The target is a polyhydroxyalkanoic acid synthase from Pseudomonadota, possibly just one domain of it: MSRIEILHPHARRPEDVRRLVADIAAKLQERYGVASTADGDDAIRLSGTGIQGRIRMQPGQVQVVAELGLLFSAMKDLVEDEIRRVLREKLG

The starting binder is a nanobody, numbered sequentially along the chain, as is the target: QVQLVESGGGLVQAGGSLRLSCAASGSLAIYYKVGWYRQAPGKQRELVAAIILGRGTNYADSVKGRFTLSRDNAKNTVYLQMNSLKPEDTAVYYCNVRFLLDYWGQGTQVTVSS

The two are predicted to dock like this:
Amino acid sequence: MSRIEILHPHARRPEDVRRLVADIAAKLQERYGVASTADGDDAIRLSGTGIQGRIRMQPGQVQVVAELGLLFSAMKDLVEDEIRRVLREKLG
Amino acid sequence: QVQLVESGGGLVQAGGSLRLSCAASGSLAIYYKVGWYRQAPGKQRELVAAIILGRGTNYADSVKGRFTLSRDNAKNTVYLQMNSLKPEDTAVYYCNVRFLLDYWGQGTQVTVSS
């Protein structure tokens, strides 16, 4: 089991961040079958085969935590790099 | 960051064949879509062929039966075999992979003379 933790600062408005996070969740569901559910008013929980995650929207930053099961743990660095790139592209 | 390097383009007479290669700097295993697009002068970029995770390979109608997309996971390489080439296949061909974002190669020119 591998764990990814990313804290990504940004200067986006909270409503814009929520919209971007919702778009990411929709793409993950469409493309990878990853389910998303609300986790309070400031986070979403992501669940799929071999992956569990959470995106928490905090003032001025986003926290991403992902737990990779046995199926994906060998690809931890690749997944982390892709997550970091998406965050930079979407949030600055 | 994945880097994509295309090769195999060039000038060929109609009816000829070319094989395009796209070498990736790392594993392609996580990408939802892996394939090729093309763009002819004055036209919009269009899908040529793509492997879609869990769904197989899609081809544009204009290339079905003539082009074959394949991949070698051990070499992190994607191939486009182009047979029975026509002048209308003339375009810049771009390797594409998609996770949440699209990544593009620099493109390789294919020119088919009549």

The site is largely helical. One stretch of the target supplies K27, L28, E30, R31 and Y32, and another supplies L78, V79, D81, E82, R85, V86 and E89, with G33, F72 and M75 in loops. All structures and effects described here come from computation, not experiment. Each variant is compared with the incumbent, the best design up to that point.

## F99W

Binder F99, in CDR3, packs against target Y32 and E82 and makes a backbone hydrogen bond to target R31. Tryptophan is predicted to be severely damaging. No reliable binding mode emerges, perhaps because the larger ring does not fit between the helices.

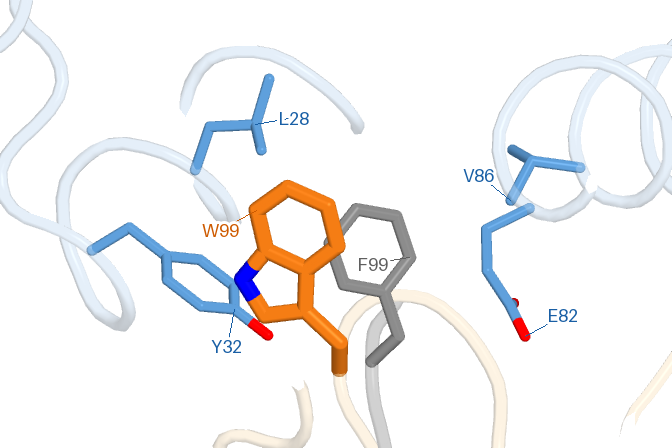
F99W on the earlier design's pose, near target L28, Y32, E82 and V86, with the old side chain gray, the new one orange and target residues blue. Dashes in these pictures mark polar contacts in a single prediction; the discussion ignores those that don't recur across predictions.

## I30Y/Y32K/L100Q

In CDR1, I30 touches target M75 and L78, Y32 lies against target R31 and Y32, and both make backbone hydrogen bonds to target Y32. Binder L100 contacts target K27, L28 and V86. The variant ranks far lower and cannot be placed with confidence. Lost hydrophobic packing is a plausible cause, though the swaps cannot be judged separately here.

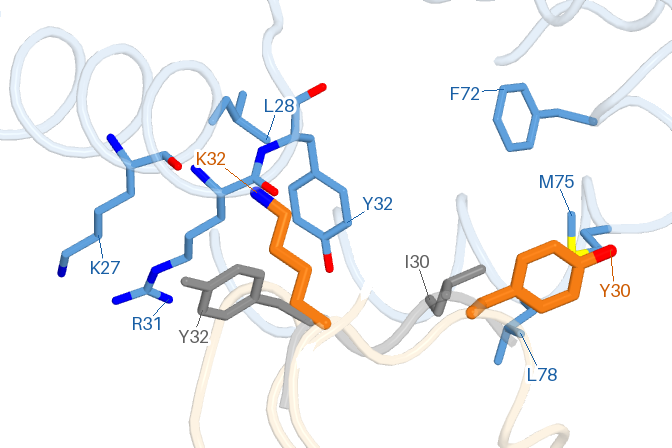
I30Y and Y32K on the earlier pose, with target R31, Y32, F72, M75 and L78.

## I30D/Y32L/L101K

The same CDR1 positions change along with L101, which rests on target R85, V86 and E89. Predicted affinity is much lower, and the pose is uncertain. Putting charges in place of aliphatic side chains may be costly, as may losing the tyrosine ring.

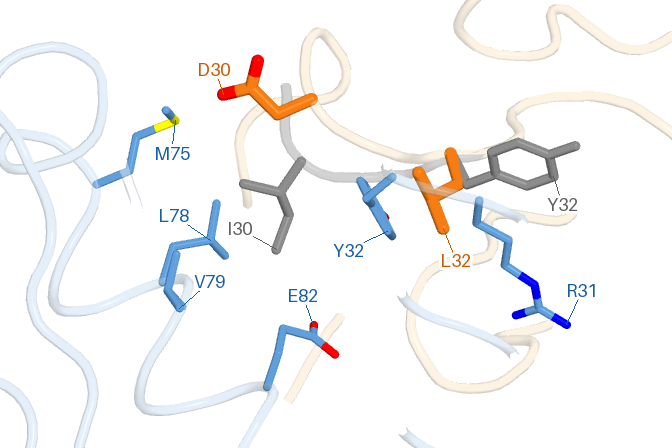
I30D and Y32L on the earlier pose, with target R31, Y32, M75, L78 and E82.

## Y31I

Binder Y31 packs on target E82 and hydrogen-bonds to it. Isoleucine is predicted to destabilize the complex greatly, leaving no dependable pose. It has no hydroxyl to offer the carboxylate, and its branching could also disturb CDR1.

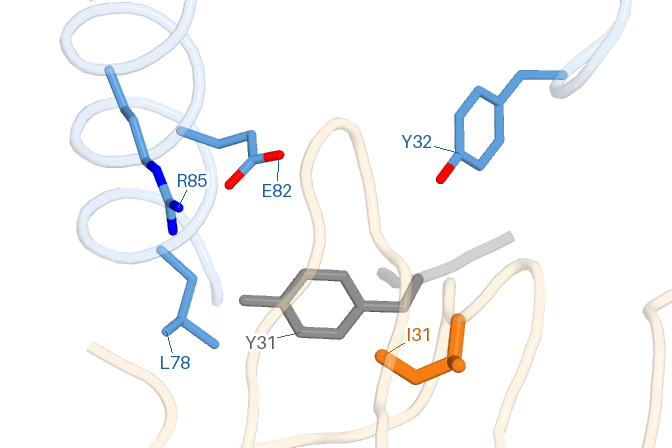
Y31I beside target Y32, L78, E82 and R85.

## F99P

This swap replaces the binder ring that meets target Y32 and E82, at the residue whose backbone bonds to target R31. Proline ranks far lower, with no convincing placement. It lacks an amide hydrogen and constrains the backbone, either of which could upset CDR3.

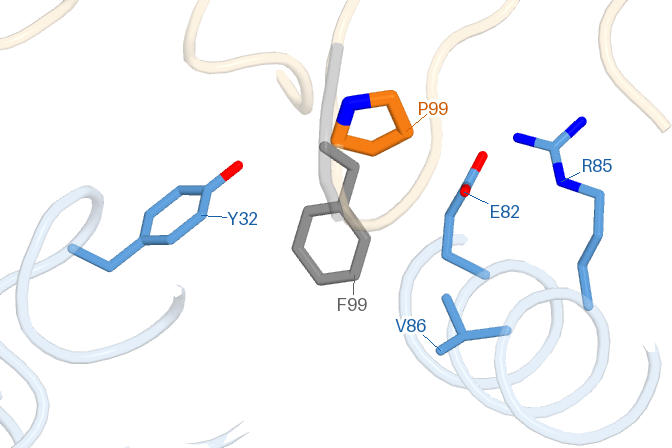
F99P on the earlier pose, among target Y32, E82, R85 and V86.

## L100P

Binder L100 sits against target K27, L28 and V86. With proline, predicted affinity is lower. The nanobody adopts a different pose, in which P100 meets target A22, S36, T37, A38 and I44. The original arrangement probably depends on leucine's reach or its freer backbone.

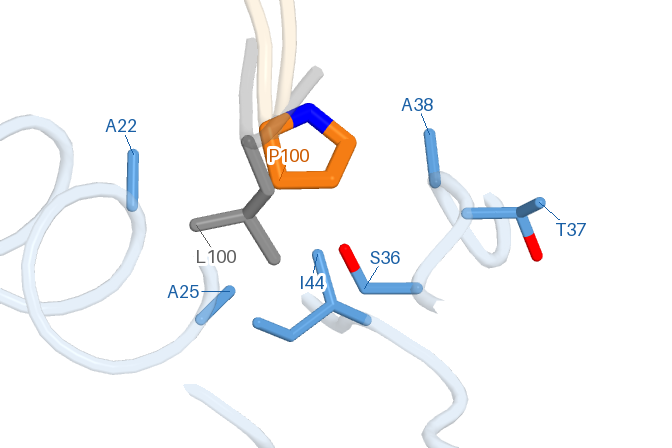
L100P near target A22, A25, S36, T37, A38 and I44, with the earlier binder overlaid on the variant's pose.

## I30K

Binder I30 covers target M75 and L78. Lysine here is predicted to be very damaging, and the binder finds no clear position. A charged group likely suits this nonpolar patch poorly.

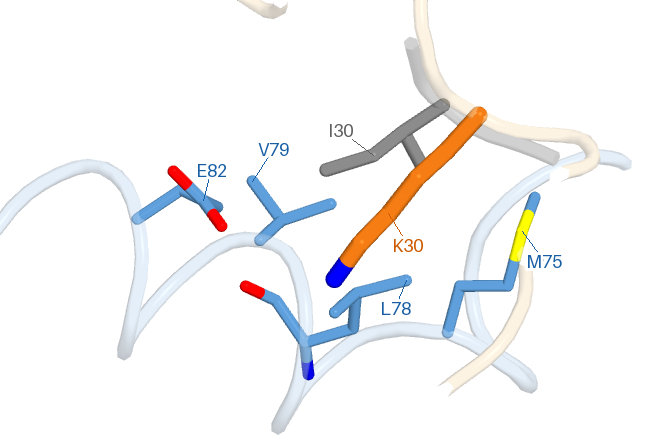
I30K on the earlier pose, beside target M75, L78, V79 and E82.

## F99I

The binder's phenylalanine against target Y32 and E82 becomes a smaller, branched residue. This is predicted to stabilize the complex, and the variant becomes the incumbent.

I99 keeps that packing and the backbone bond to target R31. Binder L100 and L101 gain backbone hydrogen bonds to target E82, and binder S27 reaches target M75. Meanwhile, binder Y31 lets go of target E82, and L100 of target K27. The compact side chain seems to let CDR3 settle so that its backbone takes over from Y31 as a partner for the carboxylate.

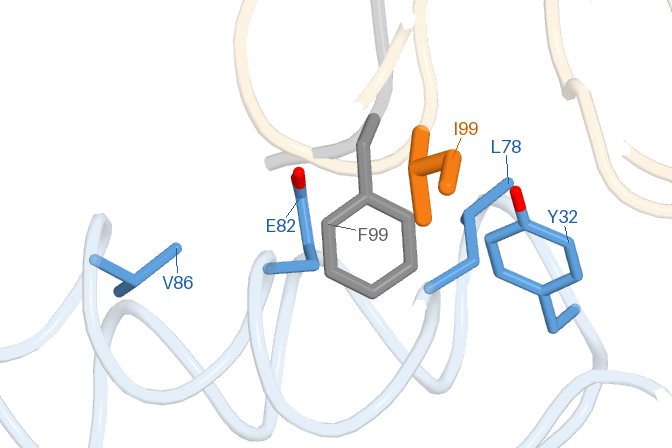
F99I among target Y32, L78, E82 and V86.

## Y32E

Binder Y32 packs against target R31 and Y32, with a backbone bond to the latter. The glutamate variant ranks far below the incumbent and has no trustworthy pose. Although an acid could pair with the arginine, that apparently cannot replace the ring's broad surface.

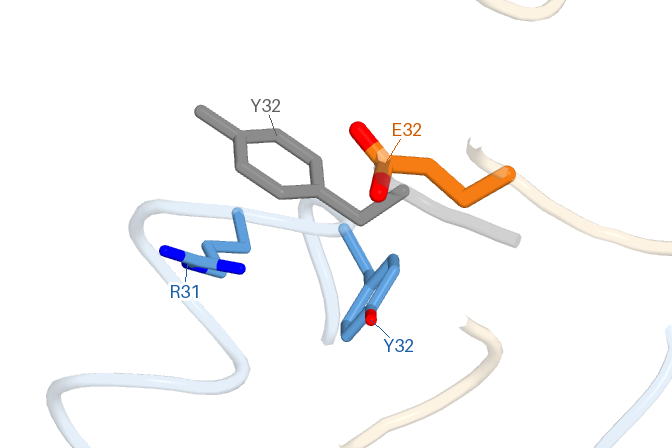
Y32E next to target R31 and Y32.

## I99H

Binder I99 contacts target Y32 and E82 and bonds through its backbone to target R31. Histidine is predicted to be strongly destabilizing, and the binding mode is unresolved. Since phenylalanine held a pose here, the trouble may be polarity more than ring shape.

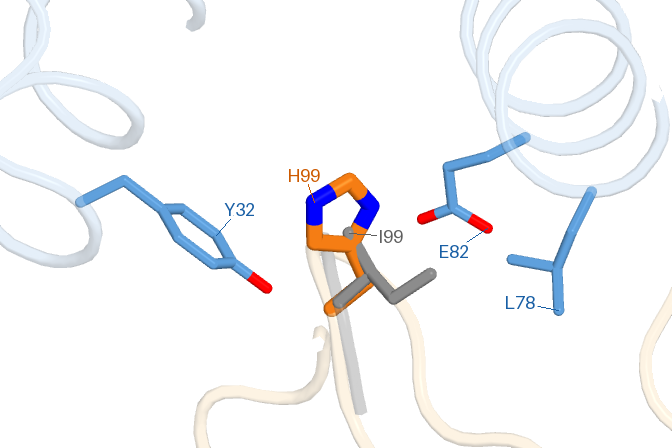
I99H on the earlier pose, with target Y32, L78 and E82.

## R98E

Binder R98 lies close to target R31, bringing like charges together. Reversing the charge is predicted to be advantageous, so R98E joins F99I in the incumbent. E98 forms a salt bridge with target R31, and the gain most likely comes from turning repulsion into attraction.

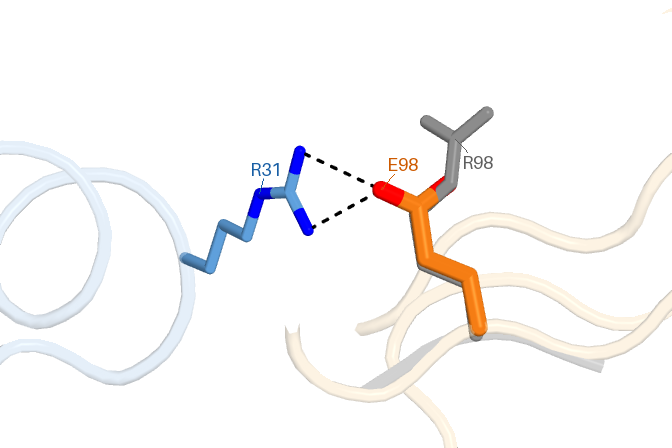
R98E facing target R31.

## L53E

In CDR2, L53 leans on target Y32. The swap ranks lower. E53 makes no lasting contact, and hydrogen bonds gained elsewhere, from the binder's I99 backbone to target Y32 and from Y103 to target R85, do not compensate. The target's ring appears to prefer a nonpolar neighbour.

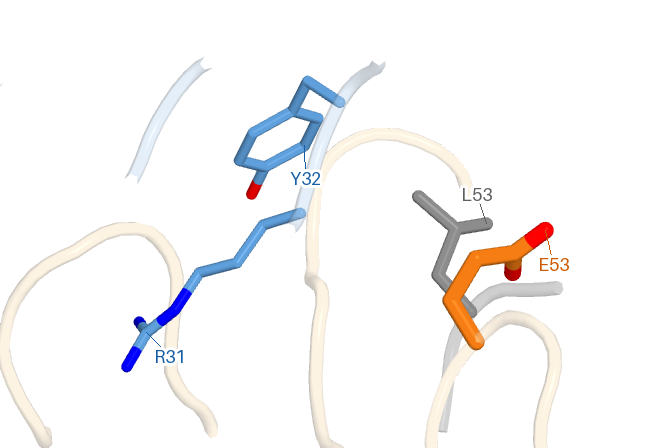
L53E near target R31 and Y32.

## G26L

Binder G26 only grazes target L78. Predicted affinity falls with leucine, even though L26 now packs on that residue. The contacts do not explain the loss; glycine may allow a backbone shape that CDR1 needs.

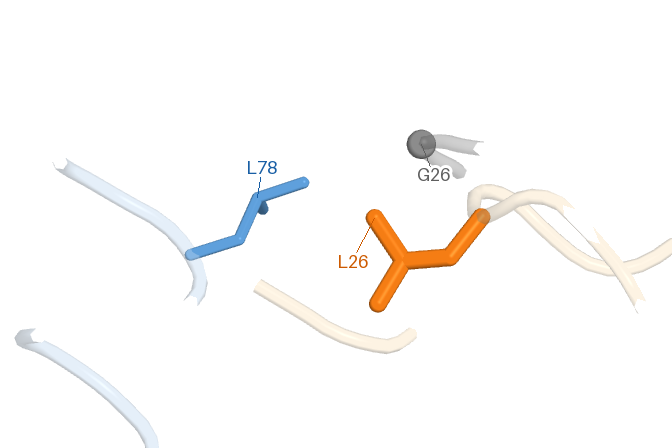
G26L beside target L78.

## I52R/G54R/D102E

Binder I52 and G54, in CDR2, and D102, in CDR3, have no consistent contact with the target. Together the swaps rank higher, and all are carried into the new incumbent.

R54 just brushes target E30, R31, Y32 and G33, while R52 and E102 remain out of steady contact. Binder I30 gains packing on target F72, and I99 loses its packing on target Y32. These shifts offer no clear explanation, and no single swap can be credited.

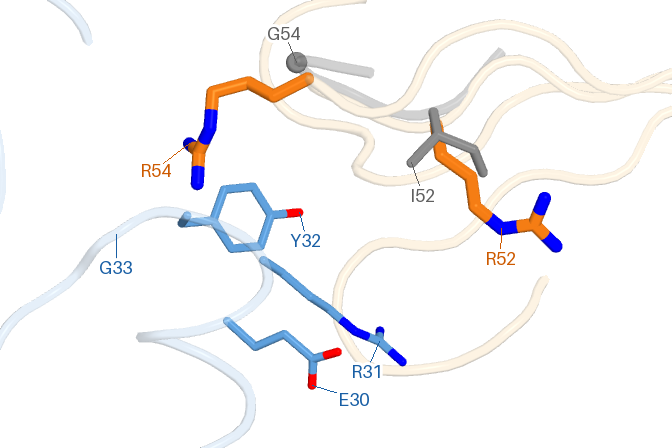
G54R and I52R with target E30, R31, Y32 and G33.

## S27M/Y31M/Y32M

In CDR1, S27 contacts target M75, Y31 lightly touches target Y32 and L78, and Y32 packs on target R31 and Y32. The methionine variant is predicted to bind far more weakly, with no secure pose. Losing the binder's Y32 ring could be enough, given Y32E, but the other swaps may contribute.

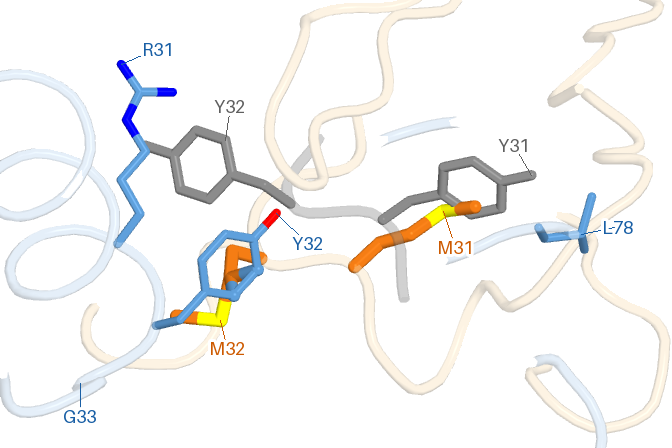
Y32M and Y31M near target R31, Y32, G33 and L78.

## Y32K

Binder Y32, still against target R31 and Y32, now becomes lysine with no accompanying swap. The predicted effect is heavily damaging, and no pose is well supported. Repulsion from target R31 is possible, but glutamate also fared badly, so the missing ring is the likelier common cause.

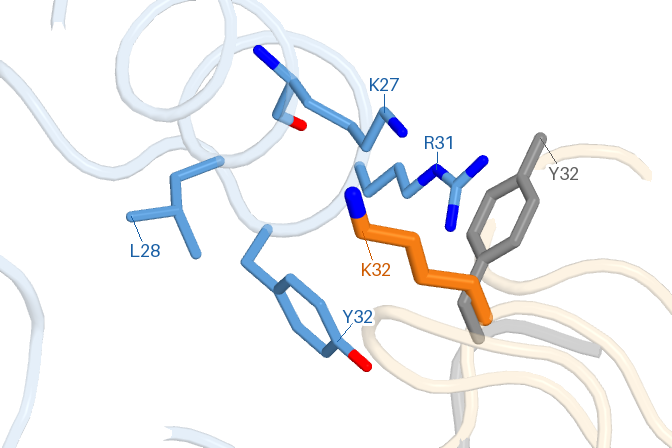
Y32K on the earlier pose, with target K27, L28, R31 and Y32.

## I99L

Binder I99 now packs on target E82 and retains its backbone bond to target R31. Its isomer ranks lower. L99 keeps both interactions and adds packing on target L78 and a backbone bond to target Y32. Binder L100 also gains a backbone bond to target R31 and packing on E82. The added contacts do not account for the decline; isoleucine's branching near the backbone may hold the loop in a better shape.

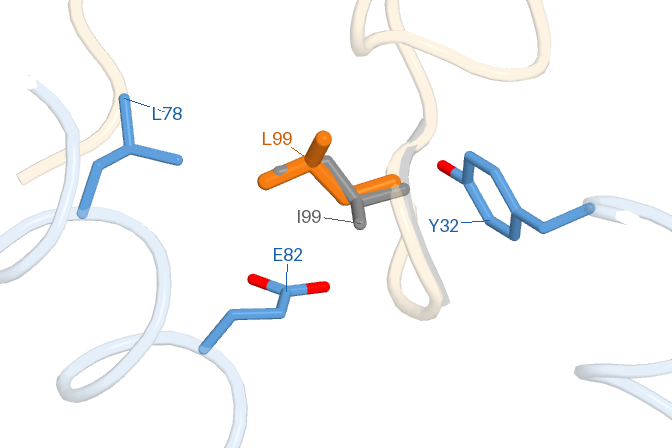
I99L among target Y32, L78 and E82.

## E98Y/I99L/L101Y

Binder E98 forms the salt bridge to target R31, and I99 packs on target E82. L101 contacts target E82, R85 and V86, with a backbone bond to E82. Predicted affinity drops sharply, and the placement is unreliable. I99L alone costs less, suggesting further harm from the lost salt bridge, the bulk at 101, or both.

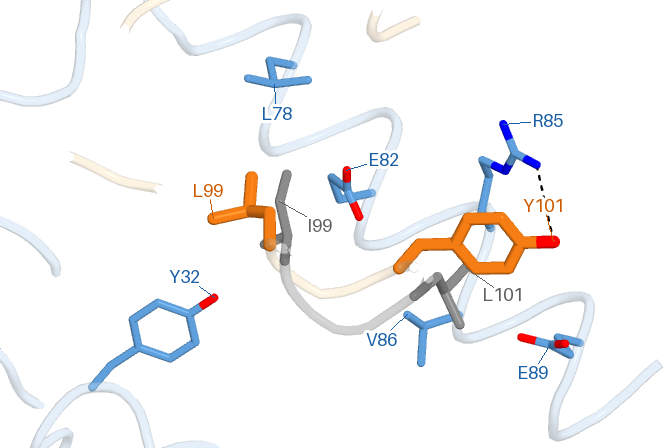
L101Y and I99L with target Y32, L78, E82, R85, V86 and E89.

## I30N/Y32E/Y103K

Binder I30 covers target F72, M75 and L78, and binder Y32 meets target R31 and Y32. Y103 packs on target E82 and R85 and hydrogen-bonds to E82. The combination is predicted to destabilize the complex severely, and no firm pose results. Y32E alone was already very damaging in an earlier design, so this says little about the other swaps.

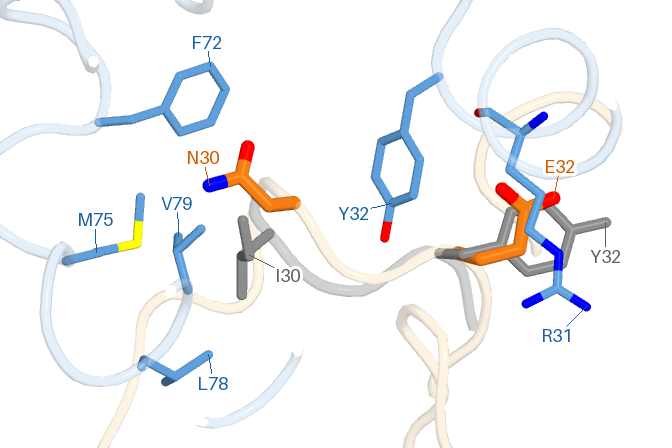
I30N and Y32E on the earlier pose, with target R31, Y32, F72, M75 and L78.

## The resulting design

The best design overall carries I52R/G54R/R98E/F99I/D102E: QVQLVESGGGLVQAGGSLRLSCAASGSLAIYYKVGWYRQAPGKQRELVAAIRLRRGTNYADSVKGRFTLSRDNAKNTVYLQMNSLKPEDTAVYYCNVEILLEYWGQGTQVTVSS

It ranks far above the starting nanobody, and its interface is modelled with confidence. That interface also includes binder V2 against target L78 and a salt bridge from binder R55 to target E30.

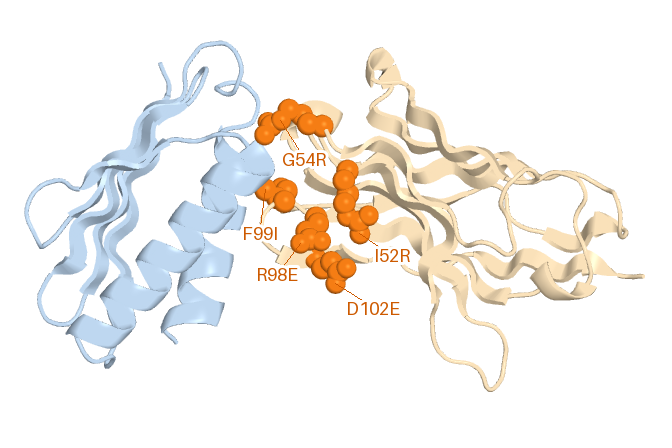
The final complex, with the target pale blue, the binder pale orange and side chains that differ from the start as orange spheres.

## What this target wants

In CDR3, the predictions favor glutamate at binder position 98, opposite target R31, and a compact, branched hydrophobe at 99, where isoleucine outranks phenylalanine and leucine. They favor keeping L100 and L101 against target V86, with their backbones bonded to target E82, which binder Y103 also engages. The evidence for 101 and 103 is weaker, since both change only in combinations.

In the other loops, the predictions favor a hydrophobe at binder position 30 over target F72, M75 and L78, tyrosine at 32 against target R31 and Y32, and leucine at 53 beside that same target ring. G26 and Y31 are best kept despite their slight final contacts, and I52R/G54R/D102E is supported only as a set.

The swaps to avoid, on these predictions, are charges at binder positions 30, 32 and 53, proline at 99 or 100, and tryptophan or histidine at 99. Extra contacts alone are a poor guide, as G26L and I99L both add them and rank lower.